# Designing an antibody Fv against an HxlR family regulator

This site posed a problem of mixed chemistry: a binder had to cover hydrophobic side chains on a largely helical surface while satisfying acids and bases that sat side by side. The target was an HxlR family transcriptional regulator from Euryarchaeota. All structures and binding changes here were computational predictions, not observations.

Target: MKNHCKDACLCPITGIIDVVAKKWSVCIVSLLGSYECMRFNEIKRELTGISPKSLSDRLRELHREGLIHKKVYAEVPLRVEYSLTEDGRCLFEALKPLMEWVTERRSTT

Starting Fv: VH: EVQLQQSGAELVKPGASVKLSCKASGYTFTNHNMHWVKQRPGRGLEWIGRILIVLNMIKYNEKFKSKATLTVDKPSSTAYMQLSSLTSEDSAVYYCARFNFYPINALDYWGQGTTLTVSS VL: QAVVTQESALTTSPGETVTLTCRSSTGAVTDDDDPNWVQEKPDHLFTGLIGGTSNRVPGVPARFSGSLIGNKAALTITGAQTEDEAIYFCALQDDKGIVFGGGTKLTVL

A model of the two together, with the target as the first chain:
């Protein structure tokens, strides 16, 4: 018999929670959901305090999970744009209540 | 149609504080940044800062970091800028301007400006 | 601490082509500087013209175009009209924020 009390604190959704729970991932999804499409340096400028490595790692993870598009244009210099996939947009919509709760919590404390 | 309606002219004394408003309409408020810009005659335009409304993240021009405080009220689609410890150097016209990332990457719509006069 | 430099004044005639330029003290202007052009008409009427180097804001007449020329951002008015008499500001963006140029007063005689 599986001990359900032993497993009660575990999230039943793995993989994607590991990506979404990382610092900056929620911010990146929220930016791309609000602003549609952004280049790497635009995202970096808007997310004050993010390192280039952290941004690159988060974008790679989000892309691997099918949450963002990476579009490369053969230009000089090379132009790379990021946007949400349909799944990424669903995640963005799902995050809105959380962001509202966070905002409300700060207002009352 | 996109509109940015700013609050009316202010006449204030040195040392006081003032809170300027910018009411947005005609678009989804959280989908764009709001910027604030100062204009003095012969001095051109100075960028004060911006608020990334979706994340409530603020970036200030270092020159204005101790002078200006940027806030928003999402339910009313209104951006605010409070200016503190006013001096004659703060007498200017102040604008809010919307930044549209994709596909334009532009400060596309501007408010009509609010004239602030600081006089003794 | 970039300094953004524009011509202080230019004079043109109706039907002529005129080009305004925008230089950065820190080096060549690129797309990553997010060049913007803004028009000021009397009294304090500001209108965005161009963003992202060359993207025309909807509703802006087609005679306005933006580009990069010789390490500078450029605003070209092809077939200037008398109502184009105005002050034109460029803006460049970096990690510290936006820096405006001093503005170019365009006179159309």
């Amino acid at each position: 018999m599986k001990n359900h009390c032993k497993d009660a604190c575990l999230c039943p959704i793995t993989g994607i929670i590991d990506v979404v729970a990382k610092k900056w991932s929620v911010c990146i999804v929220s930016l791309l959901g609000s602003y549609e499409c952004m280049r790497f340096n635009e995202i970096k400028r808007e997310l004050t305090g993010i390192s280039p490595k952290s941004l690159s790692d988060r974008l790679r993870e989000l892309h691997r999970e099918g949450l963002i598009h990476k579009k490369v244009y053969a230009e000089v210099p090379l132009r790379v744009e990021y946007s949400l996939t349909e799944d990424g947009r669903c995640l963005f919509e799902a995050l809105k209540p959380l962001m509202e709760w966070v905002t409300e919590r700060r207002s009352t404390t | 149609e996109v509109q940015l309606q700013q609050s009316g002219a202010e006449l204030v004394k040195p040392g006081a504080s003032v809170k300027l408003s910018c009411k947005a309409s005609g678009y989804t408020f959280t989908n764009h940044n709001m910027h604030w810009v100062k204009q003095r005659p012969g001095r051109g335009l100075e960028w004060i800062g911006r608020i990334l409304i979706v994340l409530n993240m603020i970036k200030y021009n270092e020159k204005f970091k101790s002078k200006a405080t940027l806030t928003v009220d999402k339910p009313s689609s209104t951006a605010y800028m409070q200016l503190s410890s006013l001096t004659s150097e703060d007498s200017a016209v102040y604008y809010c301007a919307r930044f549209n990332f994709y596909p334009i990457n532009a400060l596309d719509y501007w408010g009509q400006g609010t004239t602030l006069t600081v006089s003794s | 601490q970039a300094v953004v430099t524009q011509e202080s004044a230019l004079t043109t005639s109706p039907g002529e082509t005129v080009t305004l330029t925008c230089r950065s003290s820190t080096g060549a202007v690129t797309d990553d500087d997010d060049p913007n052009w803004v028009q000021e008409k009397p009294d304090h009427l500001f209108t965005g013209l161009i963003g992202g180097t060359s993207n025309r804001v909807p509703g802006v007449p087609a005679r306005f175009s933006g580009s990069l020329i010789g390490n500078k951002a450029a605003l070209t008015i092809t077939g200037a009209q008398t109502e184009d008499e105005a002050i034109y500001f460029c803006a460049l963006q970096d990690d510290k924020g936006i820096v405006f140029g001093g503005g170019t007063k365009l006179t159309v005689l």

Binder residues carry HC (heavy chain) or LC (light chain), and unprefixed residues belong to the target. Numbering is sequential along each chain. Each mutant was built on, and compared with, the best design up to that point, called the incumbent.

## 1. HC N31H/HC H32W/LC Q93R

HC N31H/HC H32W/LC Q93R was predicted to make the Fv bind far worse. No reliable pose emerged. In CDR-H1, HC N31 and HC H32 had only grazed Y35, while LC Q93 in CDR-L3 had rested against R45. Arginine beside arginine may have been repulsive, but the added CDR-H1 bulk could also have been responsible.

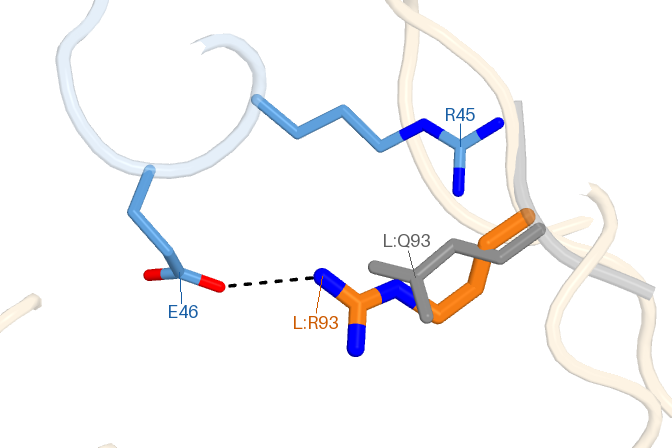
LC Q93R is shown near R45 and E46, with the old side chain gray, the new one orange and target residues blue. Each close-up shows one of several predicted models, with close polar atoms joined by dashes; a bond that most other predictions lack is treated as absent in the text.

## 2. HC K59L

HC K59L was a predicted improvement and became the incumbent. The CDR-H2 lysine had hydrogen-bonded to the R45 backbone. Leucine gave that up and only brushed T48, although HC M57 now packed against T48. These contacts hardly explained the gain; removing a positive charge near R45 may have helped.

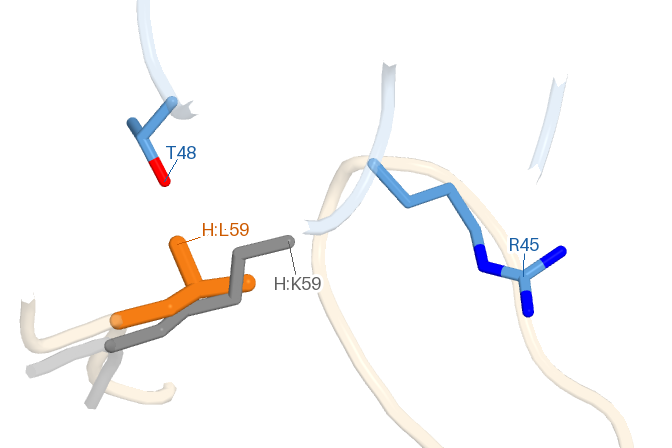
HC K59L is shown with R45 and T48.

## 3. HC L52Y/LC D32N/LC D94Y

When HC L52Y/LC D32N/LC D94Y was modeled, the complex was greatly destabilized and had no dependable pose. HC L52 in CDR-H2 had nestled among L31, Y35 and E46, where tyrosine may have been too large. LC D32 in CDR-L1 had hydrogen-bonded to N41 and the R45 region through side-chain or backbone atoms, and LC D94 had skimmed R45. Losing both acids near that arginine was another possible cause.

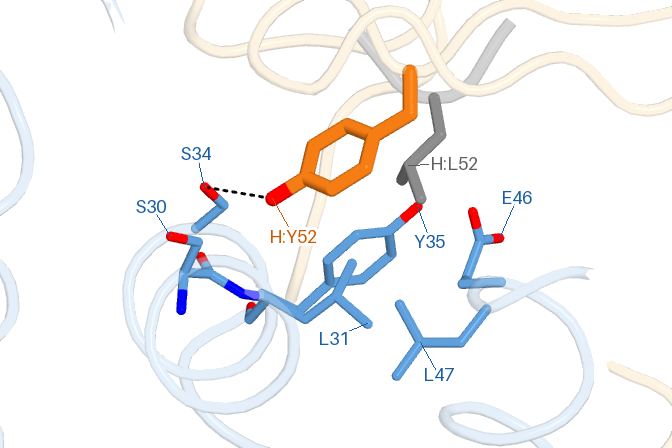
HC L52Y is shown among S30, L31, S34, Y35, E46 and L47.

## 4. HC R50Y/HC N105D/LC D32W

HC R50Y/HC N105D/LC D32W was expected to weaken binding severely. The Fv could not be placed with confidence. The substitutions removed the HC R50 salt bridge to E46, put an acid where HC N105 had hydrogen-bonded to E42, and replaced the polar LC D32 beside N41 with a bulky ring. Any of them could have been costly.

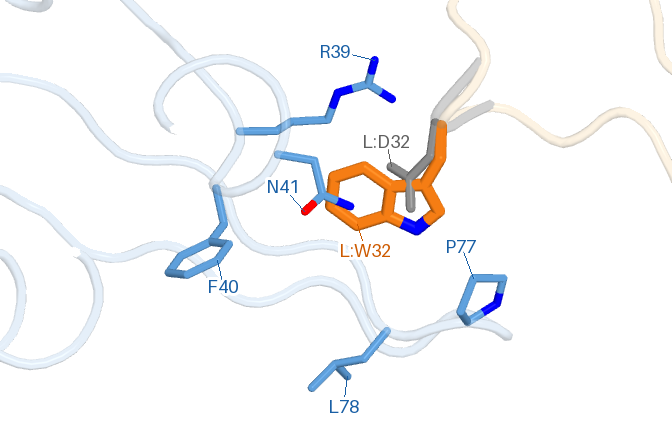
LC D32W, laid onto the earlier design's pose, is shown with R39, F40, N41, P77 and L78.

## 5. HC F101H

With HC F101H, predicted affinity rose, and this mutant became the incumbent. The CDR-H3 phenylalanine had packed against Y35, M38, E42 and E46. Histidine kept the Y35 packing and added a hydrogen bond to its backbone. HC N33 also gained a backbone hydrogen bond with Y35, and HC Y102 shifted from E36 toward R39 and E42. A compact ring able to hydrogen-bond seemed to suit this partly polar spot.

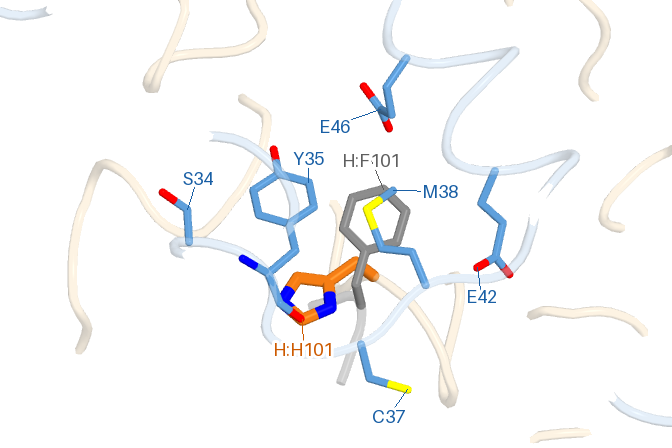
HC F101H is shown with S34, Y35, C37, M38, E42 and E46.

## 6. HC N56Y/HC H101F/LC Q93E

With HC N56Y/HC H101F/LC Q93E, the target was predicted to be held far more weakly. HC Y56 lost the backbone hydrogen bond that asparagine had made with R106, and restoring HC F101 removed the bond to the Y35 backbone. LC E93 formed a salt bridge with R45 but also sat close to E46, so repulsion may have offset the attraction.

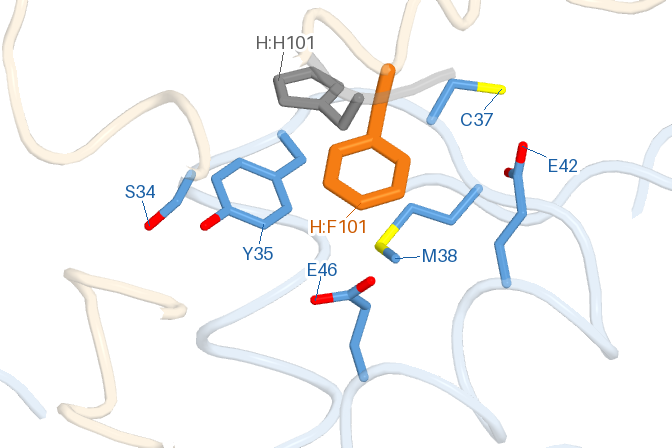
HC H101F is shown with S34, Y35, C37, M38, E42 and E46.

## 7. HC N31I/HC N56W/HC H101I

HC N31I/HC N56W/HC H101I left the Fv a far poorer predicted binder. Its pose was unresolved. All three original residues had made hydrogen bonds: HC N31 to the S34 backbone, HC N56 through its own backbone to R106, and HC H101 to the Y35 backbone. Hydrophobic replacements plausibly disrupted this network, though their separate effects were unknown.

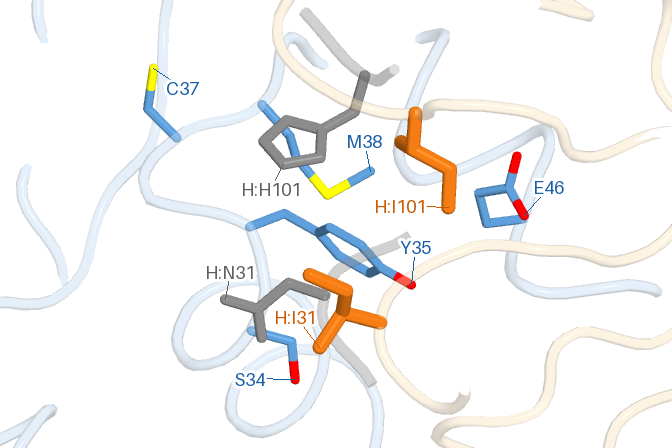
HC H101I and HC N31I are shown with S34, Y35, C37, M38 and E46.

## 8. HC H32M/HC H101W/LC D94Y

HC H32M/HC H101W/LC D94Y was a predicted setback. HC M32 and LC Y94 stayed as peripheral as their predecessors. HC W101 spread over Y35, M38, E42 and E46 but lost histidine's hydrogen bond, and the HC N33 backbone bond to Y35 disappeared too. Broader packing apparently did not compensate for the polar losses.

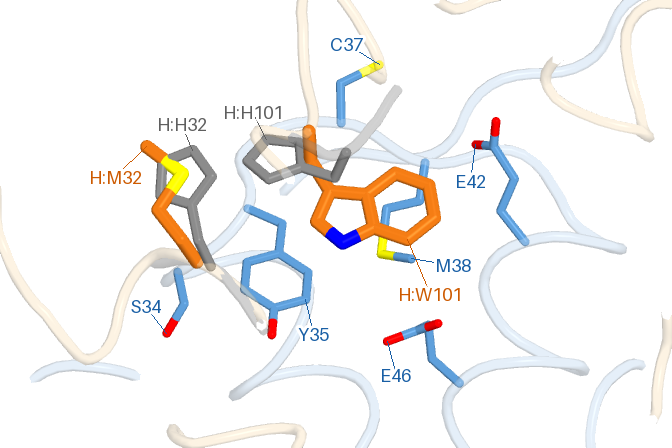
HC H101W and HC H32M are shown with S34, Y35, C37, M38, E42 and E46.

## 9. HC L52P

Modeling HC L52P destabilized the complex. Leucine had lain against L31, Y35 and E46, whereas proline scarcely reached E46. Nearby, HC R50 traded its hydrogen bond to the E46 backbone for one to the R45 backbone. Proline probably underfilled the space and may also have distorted CDR-H2.

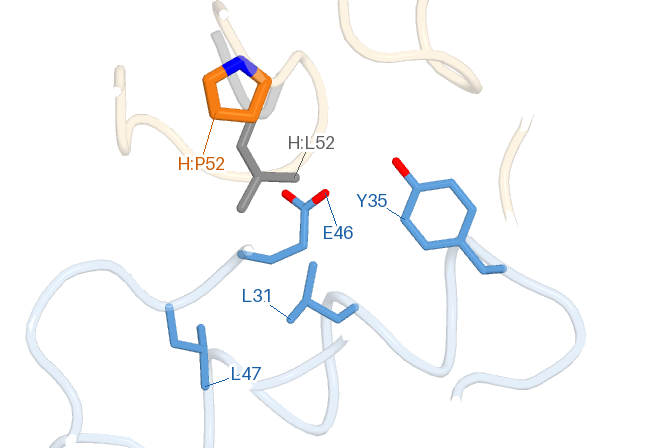
HC L52P is shown with L31, Y35, E46 and L47.

## 10. HC N56D

HC N56D was expected to leave binding about as it was, and was not kept. The backbone hydrogen bond with R106 gave way to glancing contact with T103 and R106. Despite the complementary charge, no salt bridge formed.

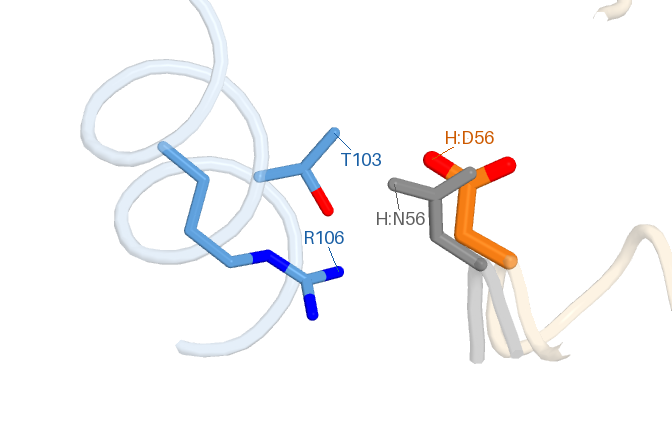
HC N56D is shown with T103 and R106.

## 11. HC N33P/HC N56D/HC H101F

For HC N33P/HC N56D/HC H101F, predicted affinity was neither clearly raised nor lowered, so the incumbent stayed. HC P33 packed against Y35 in place of asparagine's hydrogen bonds to Y35 and E46, and HC F101 likewise exchanged a hydrogen bond for wider packing. This time HC D56 did form a salt bridge with R106, which may have balanced those losses.

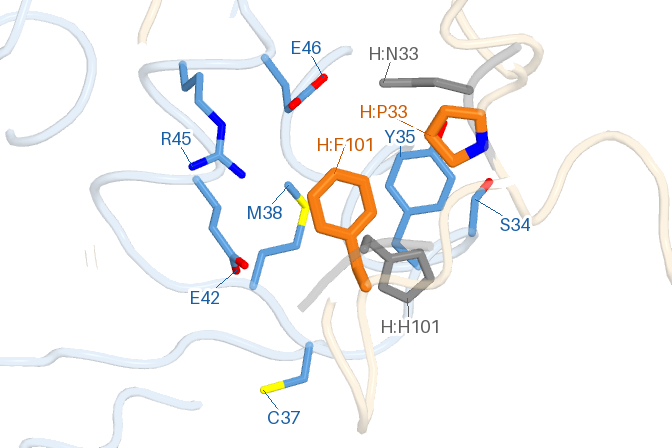
HC H101F and HC N33P are shown with S34, Y35, C37, M38, E42, R45 and E46.

## 12. HC N33A/HC N56D/LC Q93F

With HC N33A/HC N56D/LC Q93F, the target was predicted to be held more tightly, and all three were carried forward. HC A33 gave up the hydrogen bonds to Y35 and E46, and HC H101 switched its own from the Y35 backbone to E46. HC D56 paired with R106, while LC F93 lay against R45 as glutamine had. An aromatic face can suit arginine without repelling the neighboring glutamate, but no single substitution could be credited.

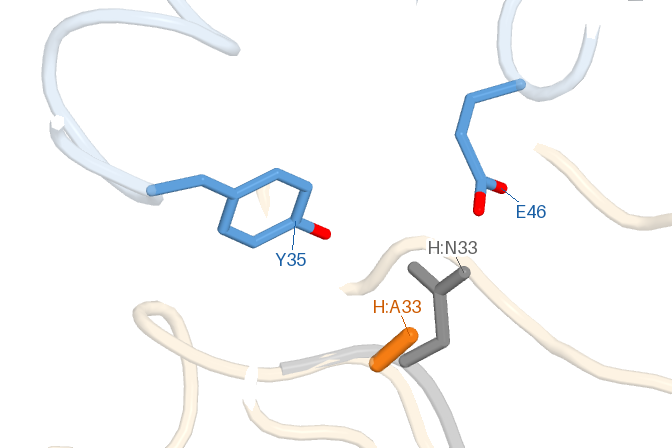
HC N33A is shown with Y35 and E46.

## 13. HC L55I/HC I58E/HC N105H

HC L55I/HC I58E/HC N105H made the Fv a better predicted binder and became the incumbent. HC I55 preserved the packing on C27 and L31, and HC H105 preserved the hydrogen bond to E42. HC I58 had made no stable contact, but glutamate there gave R106 another salt bridge. That was the most evident explanation, though it was not isolated: HC L59 also settled against T48, and framework HC K74 against T103.

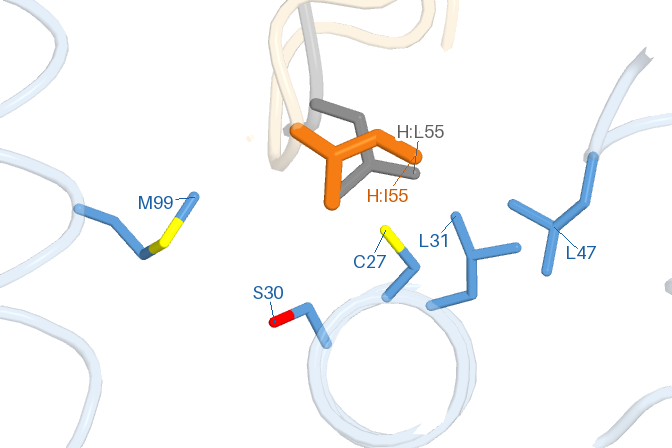
HC L55I is shown with C27, S30, L31, L47 and M99.

## 14. HC L52V/HC L59T/LC D31E

HC L52V/HC L59T/LC D31E was a step backward in predicted binding. HC V52 touched Y35 as well as E46, HC T59 added a hydrogen bond to T48, and LC E31 stayed at the fringe of R39. These direct contacts did not explain the decline. The loss of the hydrogen bond between HC H101 and E46 may have contributed.

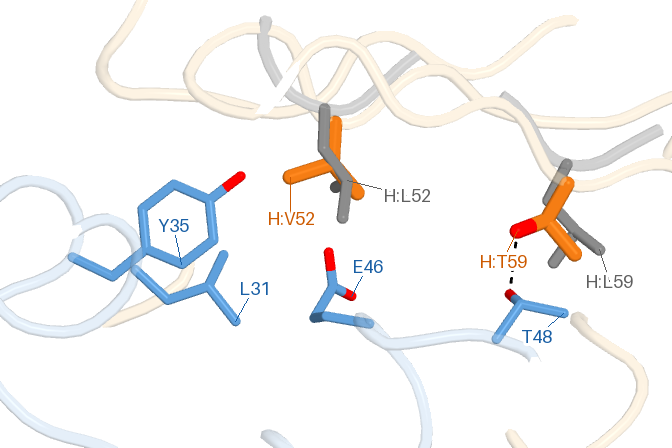
HC L52V and HC L59T are shown with L31, Y35, E46 and T48.

## 15. LC V57I

When LC V57I was modeled, the complex was essentially unaffected, and the incumbent stayed. This CDR-L2 position made no lasting contact with the target as either valine or isoleucine.

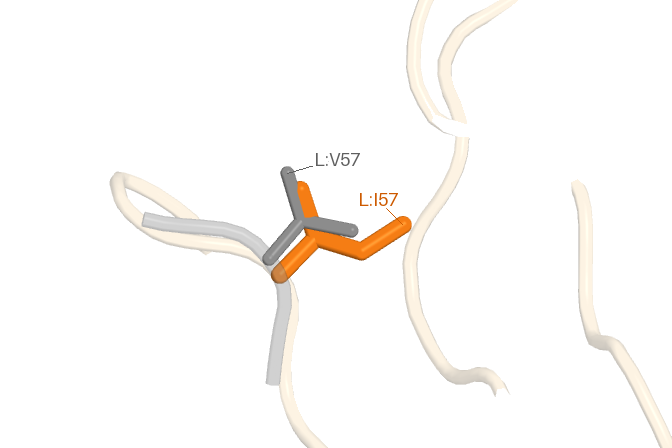
LC V57I is shown, with no target residue close enough to draw.

## 16. HC I104D/LC P35A/LC I98L

HC I104D/LC P35A/LC I98L was expected to make little difference to binding and was not adopted. Although the positions lay in CDR-H3, CDR-L1 and CDR-L3, none engaged the target steadily before or after. HC D56 lost some packing against R106 without evident cost.

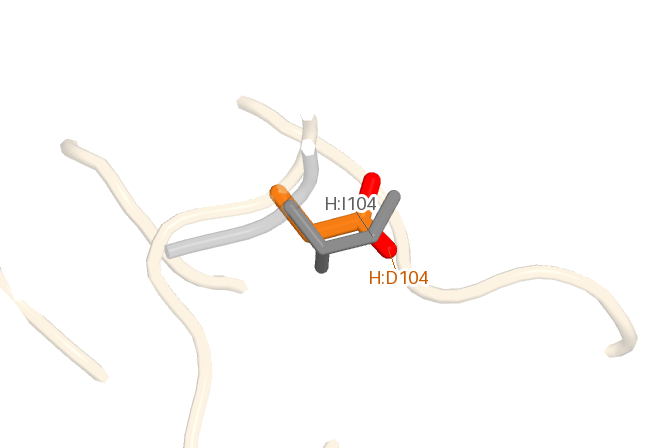
HC I104D is shown, with no target residue near enough to draw.

## The best design

Mutant 13 was the best overall. It carried HC N33A/HC L55I/HC N56D/HC I58E/HC K59L/HC F101H/HC N105H/LC Q93F and was predicted to bind far better than the starting Fv, with a confidently modeled interface.

Final Fv: VH: EVQLQQSGAELVKPGASVKLSCKASGYTFTNHAMHWVKQRPGRGLEWIGRILIVIDMELYNEKFKSKATLTVDKPSSTAYMQLSSLTSEDSAVYYCARFNHYPIHALDYWGQGTTLTVSS VL: QAVVTQESALTTSPGETVTLTCRSSTGAVTDDDDPNWVQEKPDHLFTGLIGGTSNRVPGVPARFSGSLIGNKAALTITGAQTEDEAIYFCALFDDKGIVFGGGTKLTVL

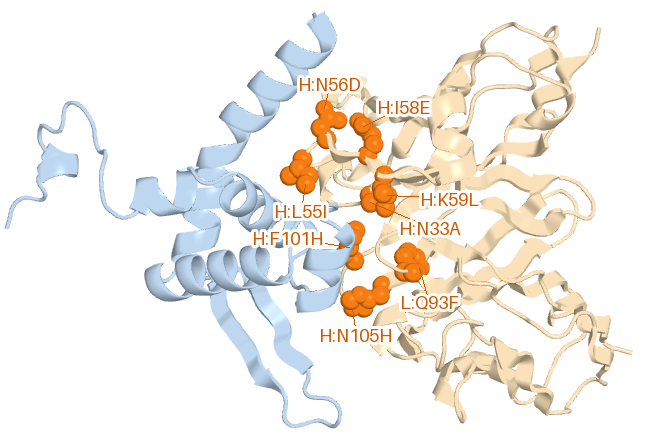
The whole final complex is shown with the target pale blue, the binder pale orange and side chains that differ from the start as orange spheres.

## What the target wanted from a binder

The predictions favored a CDR-H2 with aliphatic side chains for packing and charged ones for pairing. HC V54 covered S30, S34 and F92, HC I55 met C27 and L31, and HC M57 and HC L59 lay against L47 and T48. Leucine remained the preferred residue at HC position 52. HC R50 paired with E46, and HC D56 and HC E58 with R106.

In CDR-H3, the predictions favored a compact, hydrogen-bonding ring at HC position 101, beside Y35 and E46. HC Y102 covered E36 and C37, and polar HC H105 bonded to E42. On the light chain, the acids LC D32 and LC D34 paired with R39, the latter also with R45, against which the uncharged LC F93 packed. The clearest evidence came from HC K59L and HC F101H, the only predicted gains made by single substitutions.

The predictions argued against proline at HC position 52. More tentatively, since these appeared only in combinations, they disfavored large aromatics at HC positions 52 and 56, either charge at LC position 93, and replacing HC R50 or LC D32. Substitutions at positions out of contact offered no predicted benefit unless, like HC E58, they reached a new partner.